Mutating a minibinder against a Corallococcus TetR/AcrR family regulator

The target, a TetR/AcrR family transcriptional regulator from Corallococcus: MVRSSTTPRSRVTSPSEQAGESPRERLVAGLAKAIVELGYARLTIADIVRHAHVSKRTFYEHFEDKDACLLALYAAQSARLLSEIQAAIQHAPPGEMRASIGAAVYLSSLQSRPGLVRTLLVEILHVGPKGFELRRQVMRSFAELMRREFDAAGTGATLSPAIAMALVGGINELILEAVEEDRVDRLSELAGPVAAFVRGLLEARPPAK

The starting binder, 75 residues long: SMSEASKKLKRDYEKLKAAGKFNLVTLAQVFGIYLQAKEQGNKELAKMAKKYTKELAKANPEHPNFVKMVMKEIK

The site is largely helical and includes a loop at target H91, A92 and P93. The binder's second helix lies along this loop and target A87, A88, M97, I101 and V105, while its fourth helix and the preceding loop reach toward A104, S108 and S188. All structures and binding effects here are predicted by computer, not measured.

Each mutant is built on the current lead, initially the starting binder, and compared with it. Mutations always refer to binder residues.

Would one anticipate the A28F/I33Y/Q36F mutant to bind less well than the current lead?

Prediction: Yes, weaker binding is anticipated. These second-helix positions originally touch target A88, H91 and P93, respectively. With aromatic rings in their place, the binder docks differently: F28 meets target L167, L174, P193 and F197, Y33 meets G200, E203 and A204, and F36 lies near F150 and L201. The original fit may have no room for so much bulk.

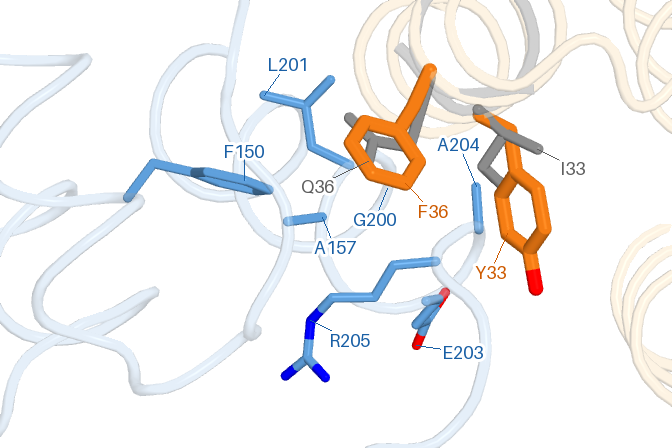
Overlay of Q36F and I33Y near target F150, L201, E203 and A204, with old side chains gray, new ones orange and target residues blue. Each close-up shows one of several predicted models, with close polar atoms joined by dashes; some don't hold up in repeat predictions, and the text doesn't count them.

Does G32R/F66L weaken or strengthen the association?

Prediction: It weakens it greatly, and no reliable bound structure emerges. In the lead, second-helix G32 just grazes the target's H91–P93 loop, and fourth-helix F66 rests on target I101, A104 and V105. Arginine could crowd the loop, and leucine could leave the hydrophobic patch underfilled.

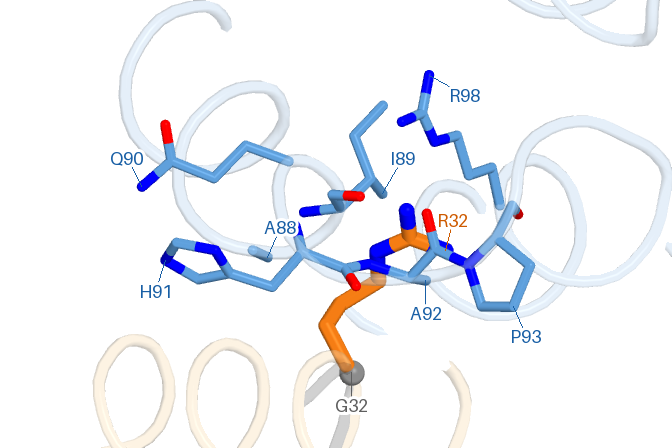
Overlay of G32R beside target H91, A92 and P93.

What happens to binding with G32K/Q36Y/H63N?

Prediction: It likely drops sharply, with no dependable docking. Lysine adds a long chain facing the target loop, tyrosine enlarges the residue against target P93, and asparagine replaces the binder loop histidine that touches target S108. Crowding at position 32 is again plausible, though not isolated.

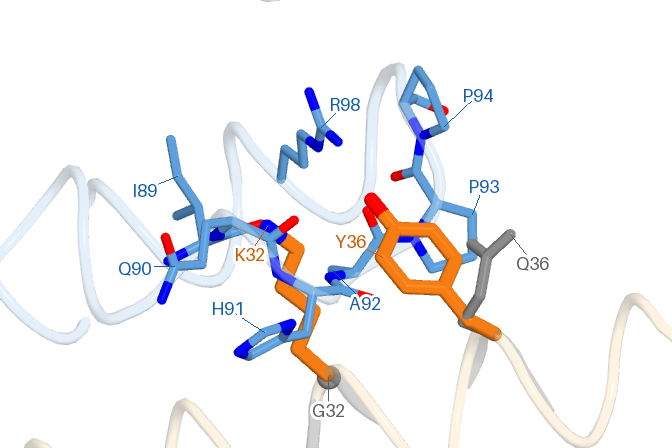
Overlay of Q36Y and G32K near target H91, A92 and P93.

Is L24V/N65D predicted to bind more strongly?

Prediction: No, it appears to bind far more weakly, and its placement is uncertain. Second-helix L24 lies against target V105, which the shorter valine may not reach. Loop residue N65 hydrogen-bonds to target S188, and aspartate keeps its shape but adds a charge. This pair alone cannot assign the blame.

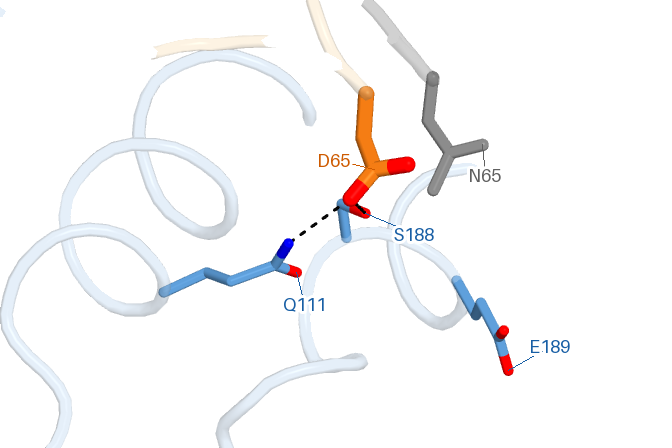
N65D with target Q111, S188 and E189.

Would one anticipate L35A/E73M to bind less well than the current lead?

Prediction: No, better binding is anticipated, and this mutant becomes the current lead. In the second helix, alanine keeps leucine's contacts with target P93 and M97. In the fourth, M73 only brushes target M97, which E73 lay against, and binder M69 loses touch with target I101. The contacts do not explain the gain, though removing a charge beside a hydrophobic surface may help.

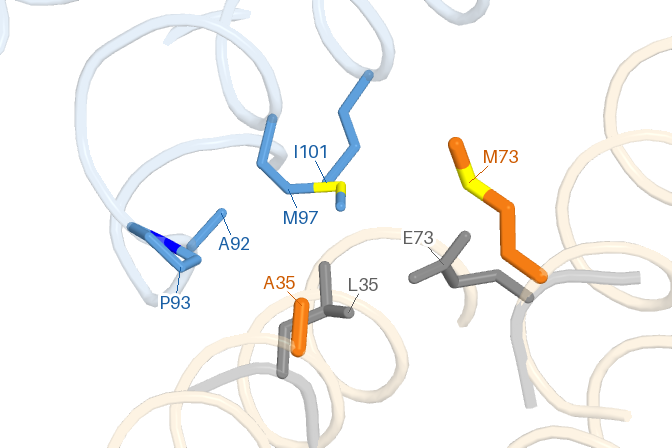
L35A and E73M near target P93, M97 and I101.

Does L16K/E39K weaken or strengthen the association?

Prediction: It does neither, so the lead stands. Position 16, in the first helix, makes no lasting target contact as leucine or lysine. Second-helix position 39 touches target P93 with either charge, suggesting that the proline meets the hydrocarbon part of the side chain.

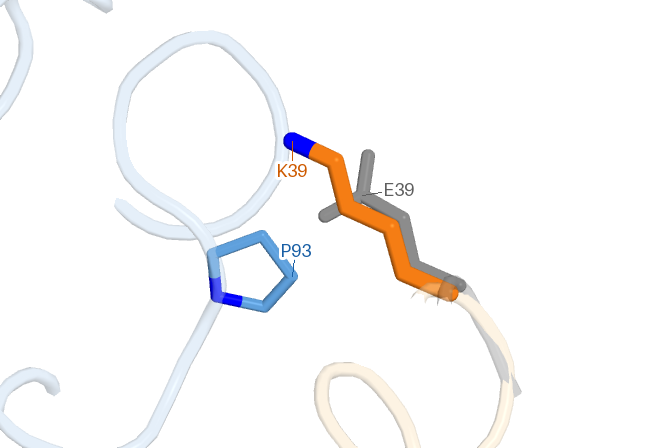
E39K beside target P93.

What happens to binding with Q29Y/G32H?

Prediction: It likely falls a long way, leaving no credible complex. Second-helix Q29 hydrogen-bonds to the backbone of target A87 and lies against A87 and H91. A rigid tyrosine is unlikely to reproduce that bond, and histidine puts a ring where G32 skims the target loop and I101.

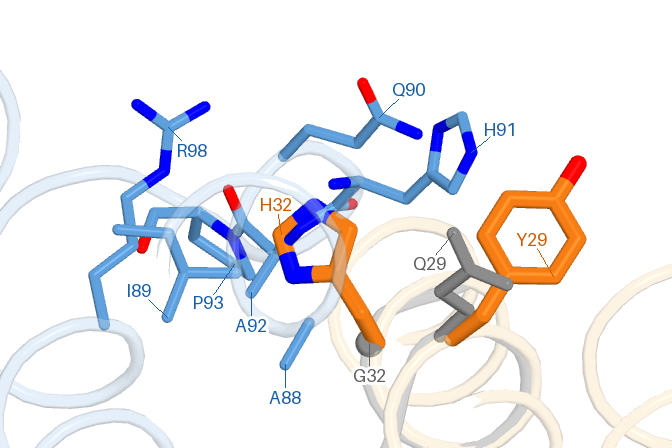
Overlay of G32H and Q29Y near target A88, H91 and P93.

Is L24V/E39K predicted to bind more strongly?

Prediction: No, it appears to bind more weakly. K39 still touches target P93, but V24 has no lasting contact where L24 reached target V105 and S108. Since E39K seemed harmless earlier, the loss of leucine's reach is the probable cause.

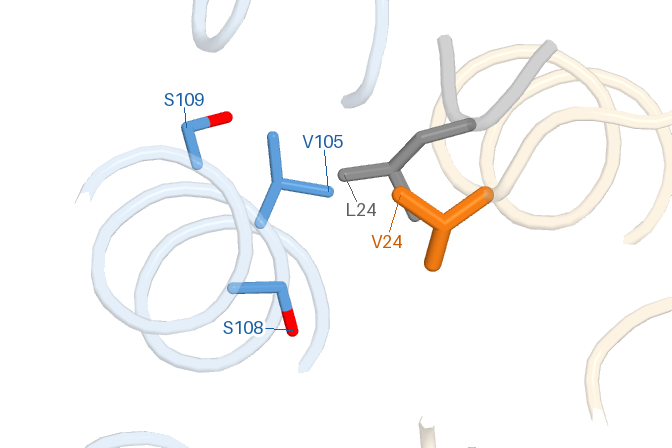
L24V with target V105, S108 and S109.

Would one anticipate Q36I/N65Q to bind less well than the current lead?

Prediction: Yes, weaker binding is anticipated. Isoleucine preserves the contact with target P93. Q65 touches target S188 and E189 but loses the hydrogen bond to S188, perhaps because its extra methylene carries the amide too far. Either mutation could contribute.

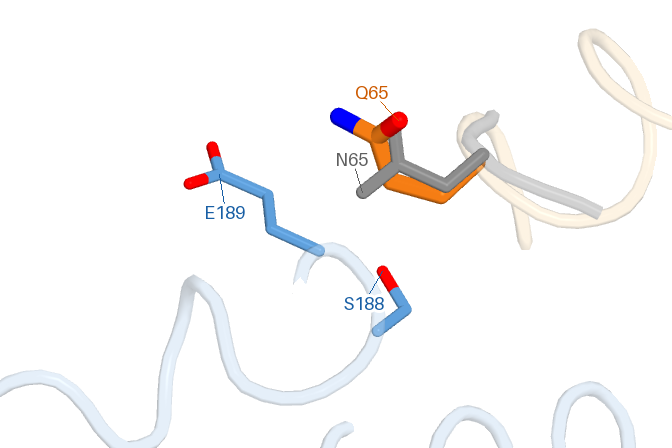
N65Q with target S188 and E189.

Does L24V/A28G/K75D weaken or strengthen the association?

Prediction: It weakens it severely, and no bound arrangement can be trusted. Valine shortens the side chain facing target V105 and S108, glycine removes the methyl against target A88, and terminal K75 had no lasting contact to lose. L24V, shared with two earlier weakened mutants, is the leading suspect.

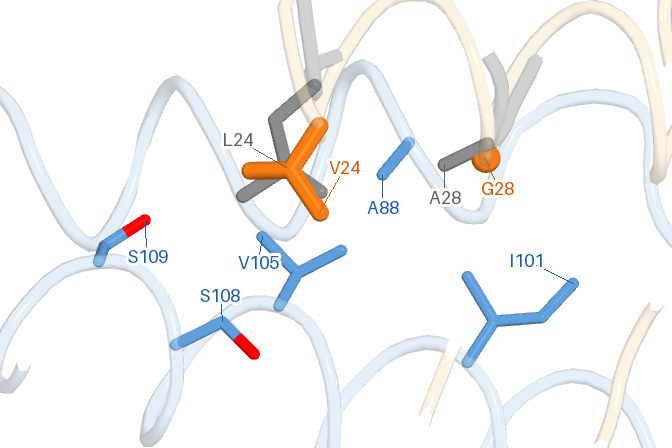
L24V and A28G near target A88, V105 and S108.

What happens to binding with F31L/E39K/N65D?

Prediction: It likely stays put, and the lead is unchanged. Second-helix F31 touches target M97 and I101, while leucine keeps only I101, and binder H63 loses its contact with target S108. K39 stays on target P93, and D65 retains the hydrogen bond to S188. Aspartate thus seems acceptable here, pointing further toward L24V as the problem in L24V/N65D.

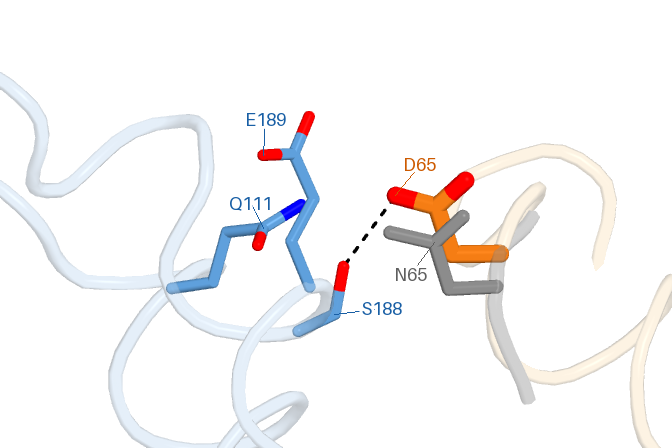
N65D beside target S188, with Q111 and E189 nearby.

Is Q29M/N65T predicted to bind more strongly?

Prediction: No, it appears to bind more weakly. T65 keeps the hydrogen bond to target S188. M29 still touches target H91 but, lacking an amide, loses both the bond and the packing with A87. That makes Q29M the likelier cause.

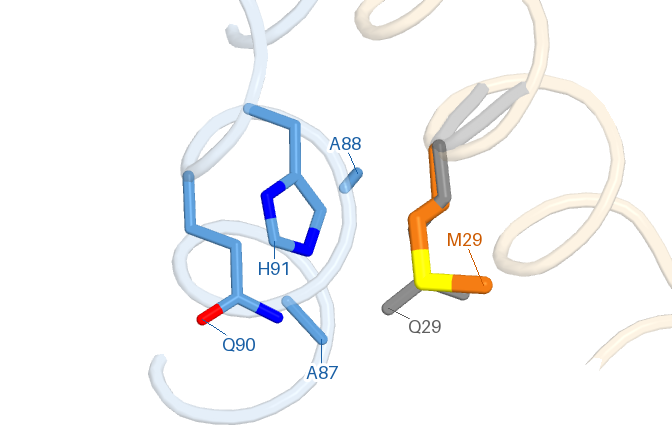
Q29M with target A87, A88, Q90 and H91.

Would one anticipate F31Y/G32S to bind less well than the current lead?

Prediction: Yes, much weaker binding is anticipated, with no convincing placement. Tyrosine brings a hydroxyl to the ring that meets hydrophobic target M97 and I101, and serine adds a side chain facing the target loop. Even serine may be too large there, although position 32 is never mutated alone.

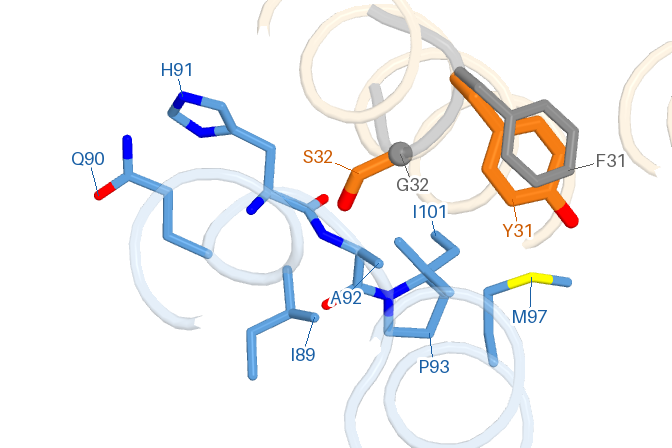
Overlay of G32S and F31Y near target H91, P93, M97 and I101.

Does A28G/E39K/I74A weaken or strengthen the association?

Prediction: It strengthens it, and this mutant becomes the current lead. G28 only grazes target A88 and I101, and K39 remains on P93. Fourth-helix I74 had no lasting contact, but A74 touches target M97 and forms a backbone hydrogen bond to S100.

Elsewhere, binder Q29 gains a backbone-to-backbone hydrogen bond with target A88, binder H63 bonds to the backbone of target S108, and binder E62 meets target S112. The smaller residues may let the helices settle closer, though neither can be credited alone. Glycine at 28 is evidently tolerable in this setting, with L24 intact.

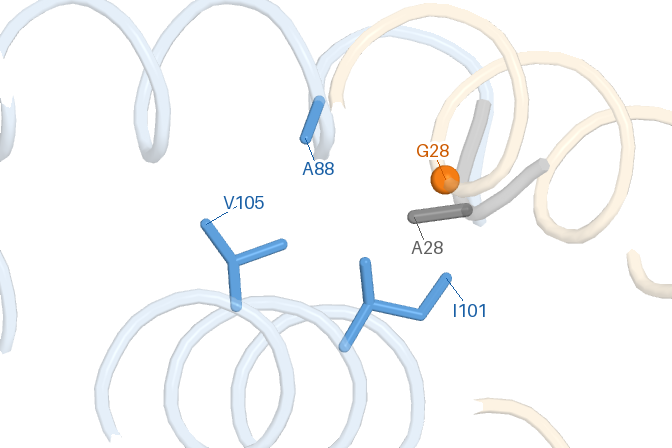
A28G with target A88, I101 and V105.

What happens to binding with F31Q/Q36Y/F66L?

Prediction: It likely drops steeply, and no reliable complex forms. Glutamine puts a polar group where F31 covers target M97 and I101, tyrosine adds bulk at P93, and leucine replaces the ring on A104 and V105. Q36Y and F66L each appeared in an earlier, much weaker mutant, so all three mutations remain suspect.

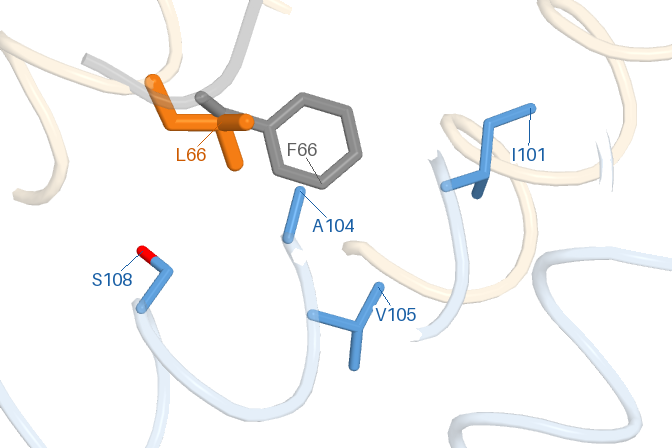
Overlay of F66L near target I101, A104, V105 and S108.

The best design overall carries A28G, L35A, E39K, E73M and I74A: SMSEASKKLKRDYEKLKAAGKFNLVTLGQVFGIYAQAKKQGNKELAKMAKKYTKELAKANPEHPNFVKMVMKMAK

It is predicted to bind far better than the starting binder, with a confidently modelled interface. Binder M73 now lies against target S100, A103, A104, A191 and A195 and makes a backbone hydrogen bond to R199. Binder M69 and V70 add packing nearby, and binder D12 hydrogen-bonds to target H91.

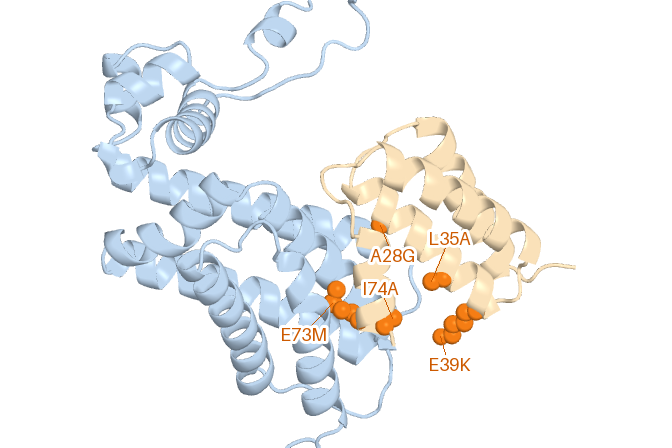
The final complex, with the target pale blue, the binder pale orange and side chains that differ from the start as orange spheres.

Against this target, the predictions favor hydrophobic binder residues over the stretch from target M97 to V105: leucine at 24, phenylalanine or leucine at 31, phenylalanine at 66, and methionine at 69 and 73. They favor glutamine at 29 to bond with the backbone of target A87, and a short hydrogen-bonding residue, such as asparagine or aspartate, at 65 for target S188. Where the helices approach the target closely, they favor glycine at 32 and small residues at 28, 35 and 74, while 39 accepts either charge.

Although the evidence comes from combined mutations, the predictions argue against shortening L24, placing polar groups at 31, adding any side chain at 32, and crowding the target's H91–P93 loop with aromatic rings.